The binder covers a surface of an acyl-CoA thioesterase from Alphaproteobacteria that runs from an aromatic patch, across exposed β-strands, to loops bearing serines and arginines. The binder is an 87-residue helical minibinder that meets this surface with its second and third helices.

Target sequence: MFTTCRTVRIEWGDCDPAGIVFYPRYFEMFDHSTVLLIEQALGMRKHKIYEHYGSGGWPSVETQAHFHLPIRFGDDVEIETAITTLGRSSFSLQHRLTLDGALAVEANETRVWVVRDPSRPYGLRAQAMPEDVVAHFSGR

Starting binder sequence: SRLEELLEEFERRFRRLLDSVDDDTDLFEIFQEFQRMVNELMREVFGDDGDDDDDDDKVEVFAALRESNDELIEALERLMERRRRNQ

Predicted starting complex, target first:
Amino acid sequence: MFTTCRTVRIEWGDCDPAGIVFYPRYFEMFDHSTVLLIEQALGMRKHKIYEHYGSGGWPSVETQAHFHLPIRFGDDVEIETAITTLGRSSFSLQHRLTLDGALAVEANETRVWVVRDPSRPYGLRAQAMPEDVVAHFSGR
Amino acid sequence: SRLEELLEEFERRFRRLLDSVDDDTDLFEIFQEFQRMVNELMREVFGDDGDDDDDDDKVEVFAALRESNDELIEALERLMERRRRNQ
């Protein structure tokens, strides 16, 4: 299964007044890591993915996180993101955020490959992932 | 309908959660509780088995919860800003 890793410097805007990461910022970091993973797996930028596949994106439909260590302003963390499960239209990911090799945050999420569909209440419809997307997500 | 009942219960729990937020509130605990509420709702509506057949409906239900998510984030940001001014 496809995996990426990146280093993130924790900035003031990520933190509460005590200098500890404001909780929703973790999910913004994980969403960004998901986009980067998909871009690297498919070899193209997000807007090109939309054009090439007619994609409406990959909204999350399930998220769970476990927090082990606080993360503070100025920390350099590593975020490893991996696809863990492939379904027909859904795929699951795990994010592992580490500080100096120690696991600080672990998150799991499930996302759905969608296309635009104006007939749906929110304009999106689940679609089976294209075969080449599945191949790339599997690590070929 | 069962979905409407579950969403009404979610909304009541959400309002209680927001009302519990004060200057001493632990931001971790509040957001974790919200995530548990969302995961519980999704389990009640769709079950535990991870069935792809429901993916359309899961996307729509999760989208319907986005307003509550955005409202929570805004409330926590206002609390964070008050704490900055007072410290």
């Amino acid at each position: 299964m496809f995996t990426t890793c990146r280093t993130v410097r924790i900035e003031w805007g990520d933190c509460d007044p005590a200098g500890i990461v404001f909780y929703p910022r973790y999910f913004e970091m994980f969403d960004h890591s998901t986009v980067l993973l998909i871009e690297q797996a498919l070899g193209m930028r997000k807007h090109k993915i939309y054009e090439h596949y007619g994609s409406g994106g990959w909204p999350s439909v399930e998220t769970q996180a476990h927090f082990h260590l606080p993360i503070r302003f100025g920390d350099d963390v590593e975020i490893e993101t991996a696809i863990t499960t492939l379904g027909r239209s859904s795929f699951s990911l795990q994010h592992r955020l580490t500080l100096d090799g120690a696991l600080a945050v672990e998150a799991n999420e499930t996302r759905v490959w969608v296309v635009r569909d104006p007939s749906r209440p929110y304009g999106l419809r689940a679609q089976a992932m294209p075969e080449d997307v599945v191949a790339h997500f599997s690590g070929r | 309908s069962r979905l409407e009942e579950l969403l009404e219960e979610f909304e009541r729990r959400f309002r209680r959660l927001l009302d519990s937020v004060d200057d001493d509130t632990d931001l971790f605990e509040i957001f974790q509780e919200f995530q548990r509420m969302v995961n519980e709702l999704m389990r009640e509506v769709f079950g535990d088995d991870g069935d792809d057949d429901d993916d359309d409906d899961k996307v729509e239900v999760f989208a319907a919860l986005r307003e509550s998510n955005d409202e929570l984030i805004e409330a926590l940001e206002r609390l964070m800003e008050r704490r900055r001014r007072n410290q």

All structures here are predicted, and every change in binding is a computational model's assessment of an interface, not a measurement. Each variant is built on the incumbent, the best design so far, and compared with it. Mutations always refer to the binder.

## Variant 1: D52Y

D52Y is predicted to impair binding severely. In the incumbent, D52 on helix 3 lies against the target's G87 and R88, hydrogen bonding to the R88 backbone and to S90. With tyrosine, the model cannot place the binder reliably. A bulky ring is probably a poor substitute for a small carboxylate in this polar turn.

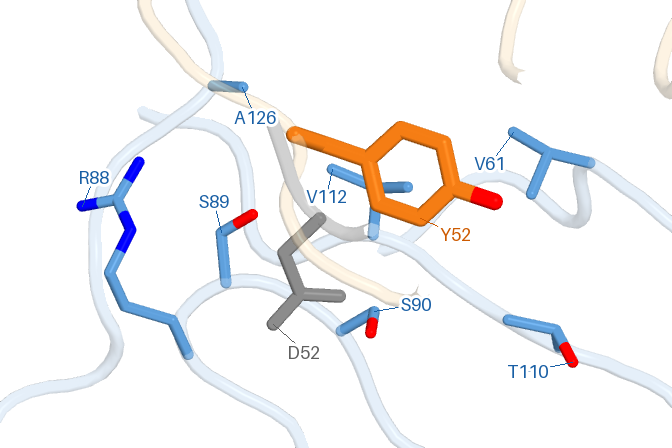
D52Y near the target's R88, S89 and S90, with the old side chain in gray, the new one in orange and target residues in blue. Here and below, any dashes link polar atoms that lie close in one sampled model; some don't hold up in repeat predictions, and the text doesn't count them.

## Variant 2: D52E

For D52E, predicted binding is essentially unchanged. Glutamate keeps the aspartate's contacts and adds a hydrogen bond to the target's S89 backbone, while the binder's Q35 loses touch with the target's F27. The turn seems to accept a carboxylate of either length. The incumbent keeps D52.

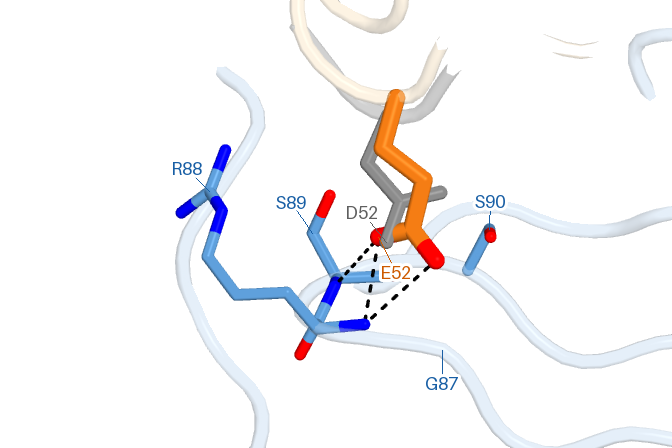
D52E with the target's G87, R88, S89 and S90.

## Variant 3: D52N and D55E

Together, D52N and D55E are computed to be highly unfavorable. The first removes the charge at the target's turn. The second lengthens a helix 3 residue that hydrogen bonds to the target's S89 and rests on V112. No dependable binding arrangement emerges, and either mutation could be responsible.

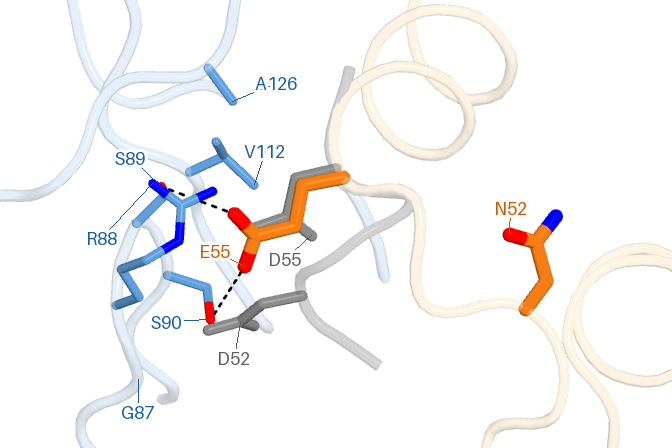
D52N and D55E near the target's R88, S89, S90 and V112.

## Variant 4: F31Y and Q87V

Combining F31Y with Q87V is computed to be roughly neutral, so neither is kept. On helix 2, tyrosine sits against the target's Y23, P24 and F27 just as phenylalanine does, and its hydroxyl finds no partner on the target. At the binder's C-terminus, Q87 only grazes the target's P17 and A18, and valine makes no lasting contact.

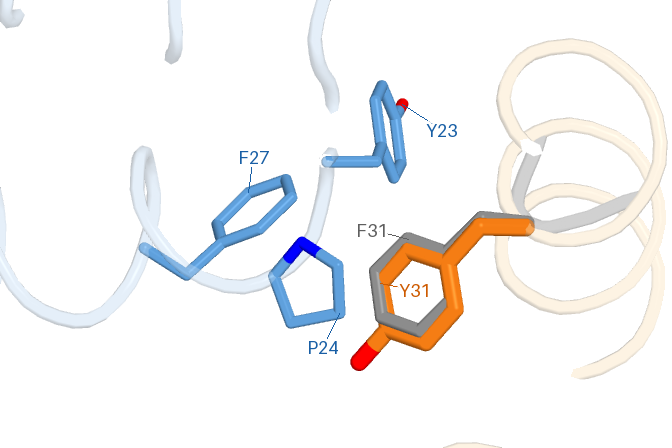
F31Y with the target's Y23, P24 and F27.

## Variant 5: F31W and D56N

The pairing of F31W and D56N is predicted to improve binding. Tryptophan offers a broader ring to the same target residues, Y23, P24 and F27. On helix 3, asparagine keeps the hydrogen bond to the target's A126 backbone but loses contact with R120. The binder's V59 trades the target's L124 for V114, and its L27 and Q35 part from F22 and F27, respectively.

Better filling of the aromatic patch is a plausible explanation, but the two mutations cannot be credited separately. Both pass into the new incumbent.

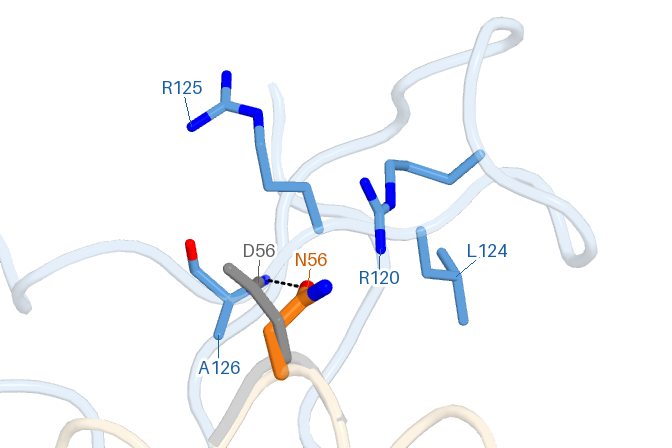
D56N with the target's R120, L124, R125 and A126.

## Variant 6: N56D and E60R

N56D with E60R is predicted to impair binding greatly, and the binder's placement becomes uncertain. In the incumbent, E60 on helix 3 forms a salt bridge with the target's R120 and lies against P121 and Y122. Arginine would replace that attraction with repulsion. Since N56D only restores a starting residue, the charge reversal is the likelier cause, though it is not tested alone.

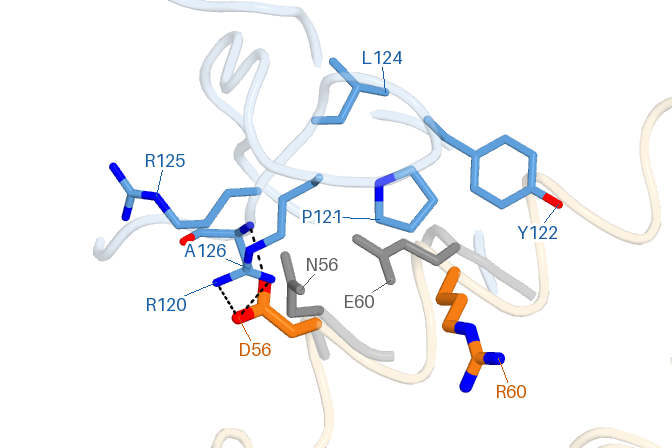
N56D and E60R near the target's R120, P121, Y122 and A126.

## Variant 7: D55N

D55N is computed to be favorable and joins the incumbent. Asparagine, like aspartate, hydrogen bonds to the target's S89 and rests on V112, so the contacts do not explain the gain. A neutral amide may be easier to bury beside a valine, particularly within such an acidic stretch of the binder.

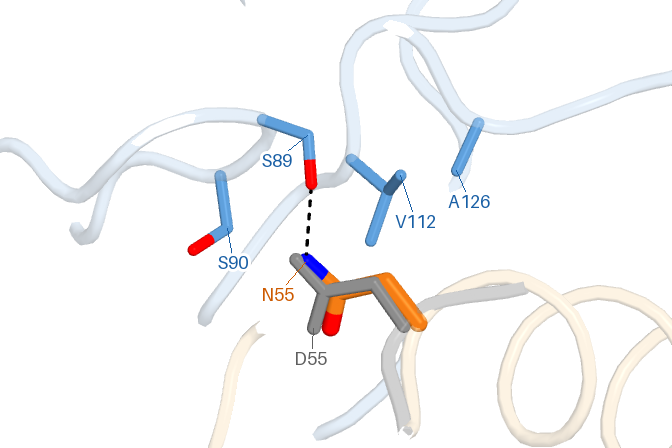
D55N with the target's S89, S90, V112 and A126.

## Variant 8: F62M

Replacing a helix 3 ring through F62M is predicted to improve binding. Phenylalanine touches the target's S60 and V61, whereas methionine touches only V61. A flexible hydrophobic chain may settle against this strand more easily than a rigid ring, even though it reaches fewer residues. M62 is carried forward.

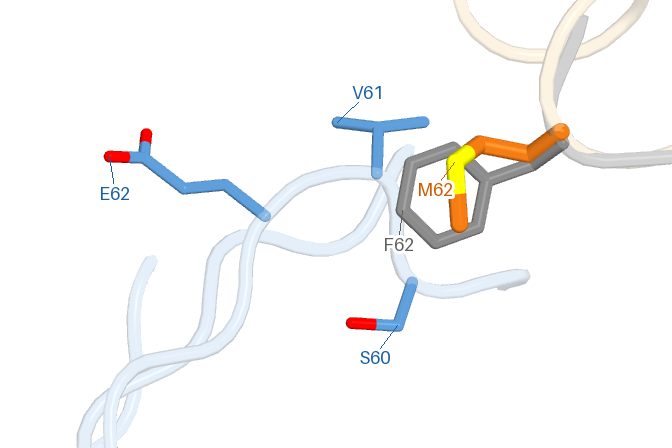
F62M with the target's S60, V61 and E62.

## Variant 9: M80S

M80S is computed to be unfavorable. Near the end of helix 3, methionine spans the target's D16, P17 and F22. Serine merely brushes the first two, and the binder's R84 loses its hydrogen bond to the target's C15 backbone. The short polar side chain probably leaves the proline and phenylalanine poorly covered.

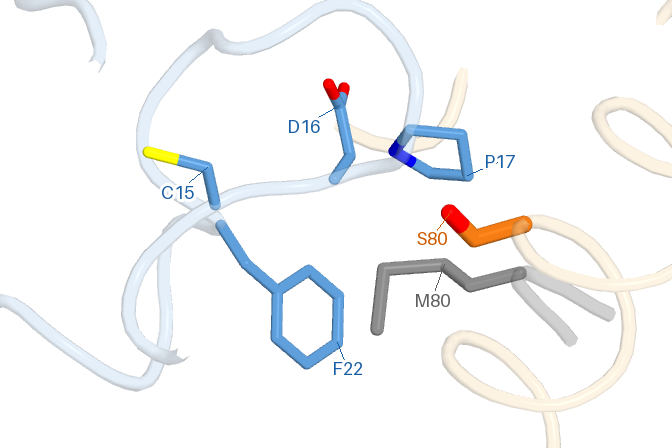
M80S with the target's C15, D16, P17 and F22.

## Variant 10: E77W

The mutation E77W is predicted to impair binding. E77, on helix 3, forms a salt bridge with the target's R25, which tryptophan gives up for contact with F22. The added hydrophobic contact apparently does not repay the loss of the charge pair.

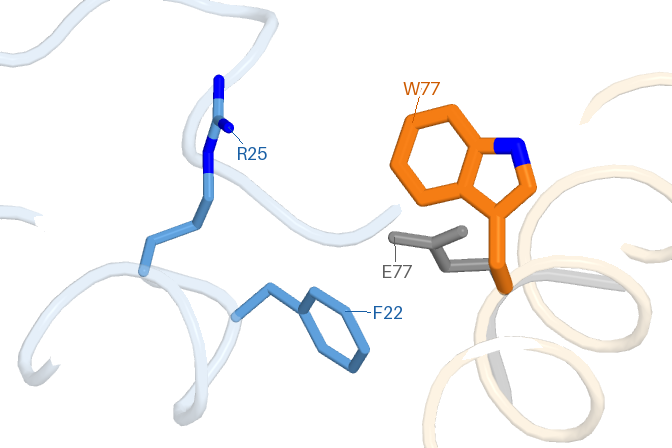
E77W with the target's F22 and R25.

## Variant 11: N55R

N55R is computed to be strongly unfavorable. Arginine still touches the target's V112, but hydrogen bonds to S90 instead of S89. Meanwhile the binder's D52 loses its bonds to S90 and to the S89 backbone, the latter of which it also makes in this incumbent. The long side chain seems to intrude on the site its neighbor uses.

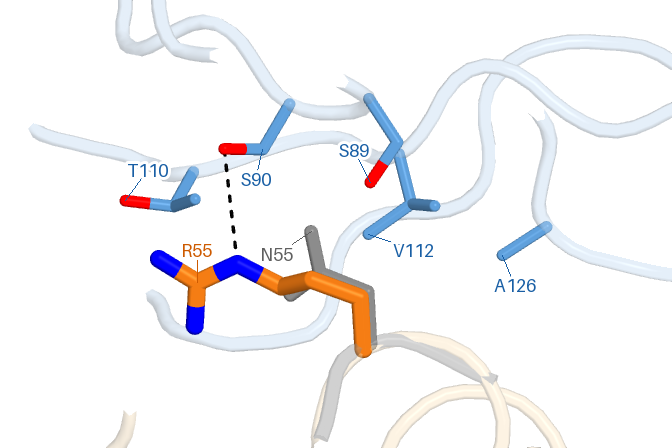
N55R with the target's S89, S90 and V112.

## Variant 12: L27F and Q35L

Two helix 2 mutations, L27F and Q35L, are together predicted to impair binding. L27 hardly reaches the target's D16, while phenylalanine lies against D16 and F22. Q35 has no stable contact in this incumbent, while leucine meets the target's F27. However, the binder's W31 loses a contact it has acquired with the target's F67. The new side chains may disturb how the tryptophan sits, although neither can be singled out.

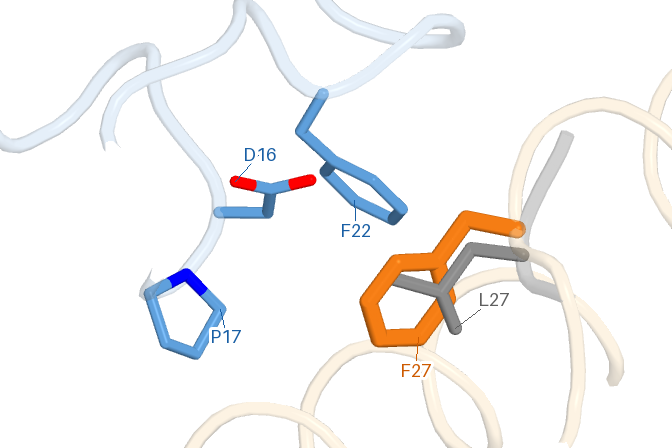
L27F with the target's D16, P17 and F22.

## Variant 13: M80A

With M80A, the change is computed to be unfavorable. Alanine gives up methionine's contacts with the target's D16 and F22 and scarcely reaches P17. Because a small nonpolar residue loses out as serine does, the missing reach is a likelier explanation than polarity.

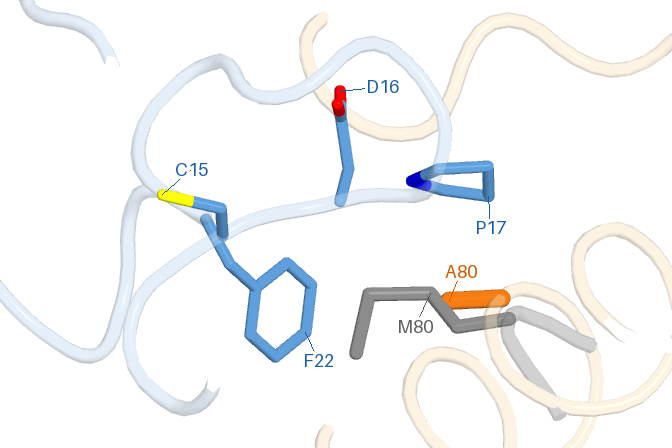
M80A with the target's C15, D16, P17 and F22.

## Variant 14: F28L and D52E

F28L plus D52E leaves predicted binding about where it is. On helix 2, leucine retains phenylalanine's contacts with the target's Y23 and F67. Glutamate preserves the bonds at the turn and adds another to S89. The binder's N56 gains contact with the target's R125, while its R84 loses the bond to C15. Both mutations appear tolerated, but neither is adopted.

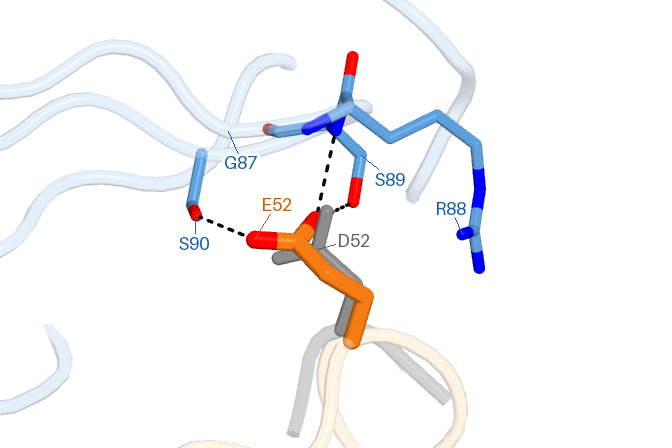
D52E with the target's G87, R88, S89 and S90.

## Variant 15: N39G

N39G is computed to be about neutral, and the incumbent stands. Glycine removes a hydrogen bond from helix 2 to the target's T63 backbone, and the binder's W31 again loses contact with F67. The hydrogen bond may contribute little. The result also cautions against blaming the F67 loss alone for the outcome of variant 12.

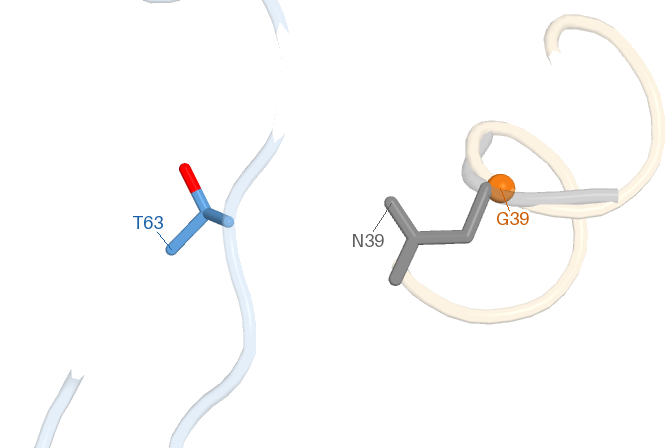
N39G with the target's T63.

## Variant 16: K58F and I73L

K58F and I73L together are predicted to impair binding drastically. Both lie on helix 3, where K58 rests on the target's V61 and I73 on its P24. The variant yields no trustworthy model of the complex. Swapping a flexible, charged chain for a ring is the bigger chemical change, but the altered branching at position 73 could also matter.

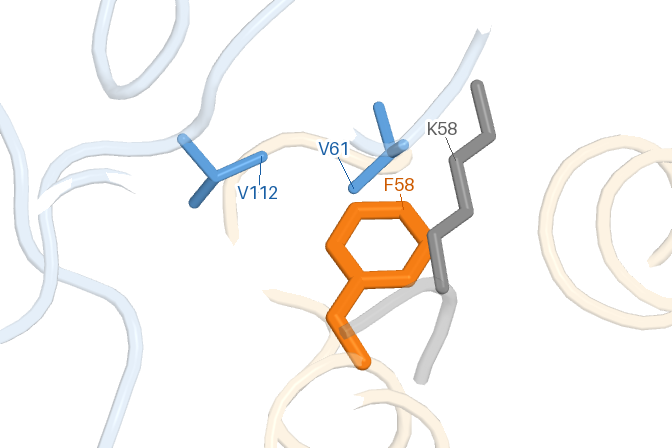
K58F near the target's V61 and V112.

## Variant 17: N39S and N55Y

The combination of N39S and N55Y is computed to be unfavorable. Serine drops the bond to the target's T63. Tyrosine spreads over the target's V61, S90 and V112, hydrogen bonding to S90 in place of S89, while the binder's D52 loses its hold on R88 and the S89 backbone. Given the neutral N39G and the similar disruption by N55R, crowding at position 55 is the more probable cause.

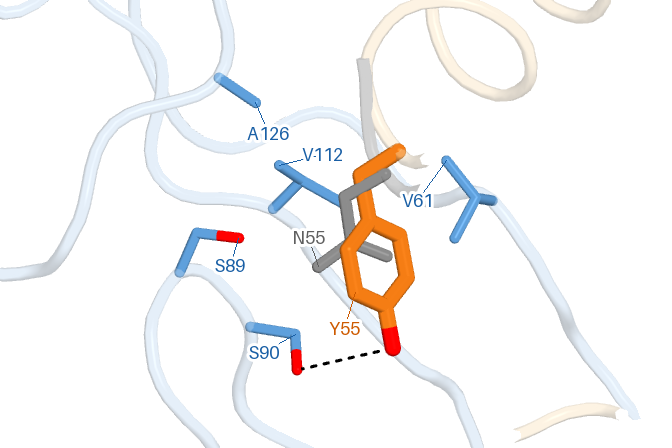
N55Y with the target's V61, S89, S90 and V112.

## Variant 18: R15E and M80S

R15E alongside M80S is predicted to impair binding. Position 15, on helix 1, has no persistent target contact with either charge. Serine at position 80 again leaves the target's F22 and only skims D16 and P17. Since M80S is computed to be unfavorable alone, it could account for the result.

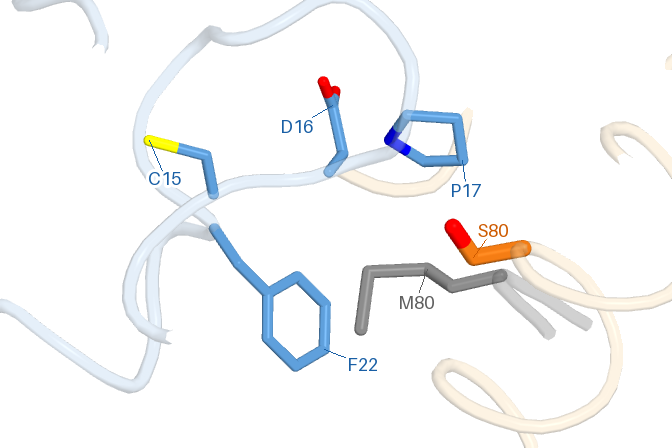
M80S with the target's C15, D16, P17 and F22.

## The final design

The best design overall is variant 8, which carries F31W, D55N, D56N and F62M. It is predicted to bind far better than the starting design, and its interface is modelled with confidence.

Final binder sequence: SRLEELLEEFERRFRRLLDSVDDDTDLFEIWQEFQRMVNELMREVFGDDGDDDDNNDKVEVMAALRESNDELIEALERLMERRRRNQ

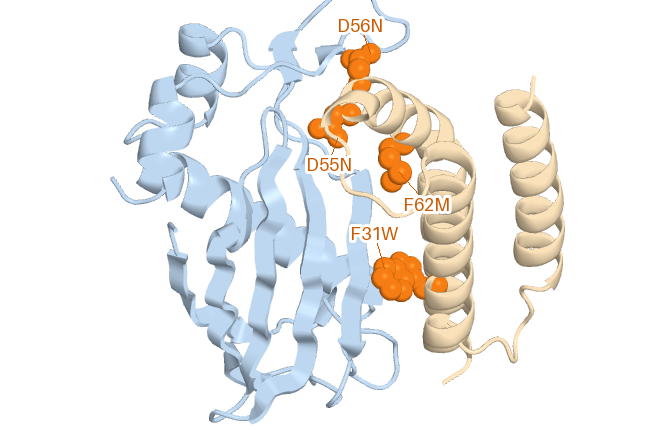
The final complex, with the target in pale blue, the binder in pale orange and the side chains that differ from the start as orange spheres.

## What this target wants

At the aromatic patch, the predictions favor substantial hydrophobic side chains. The binder's W31 covers the target's Y23, P24, F27 and F67, though its benefit is seen only together with N56, which bonds to the target's A126 backbone. Position 28 appears to accept phenylalanine or leucine. Position 80 needs the reach of a residue like methionine to cover the target's P17 and F22. Along the strands, methionine is preferred to phenylalanine at binder position 62, next to V59, which is never varied and touches the target's P59, V112 and V114.

At the target's turn from G87 to S90, the predictions favor a carboxylate at binder position 52 and a small neutral amide at 55. They also support acidic residues facing the target's arginines: E77 opposite R25 and, less directly tested, E60 opposite R120. The hydrogen bond from binder position 39 appears dispensable.

The changes to avoid are bulky residues at binder positions 52 and 55, small ones at 80 and the loss of either salt bridge. The pairs L27F with Q35L and K58F with I73L are also disfavored. Extra contacts are no guarantee of better predicted binding here, especially when they displace a neighbor's hydrogen bonds.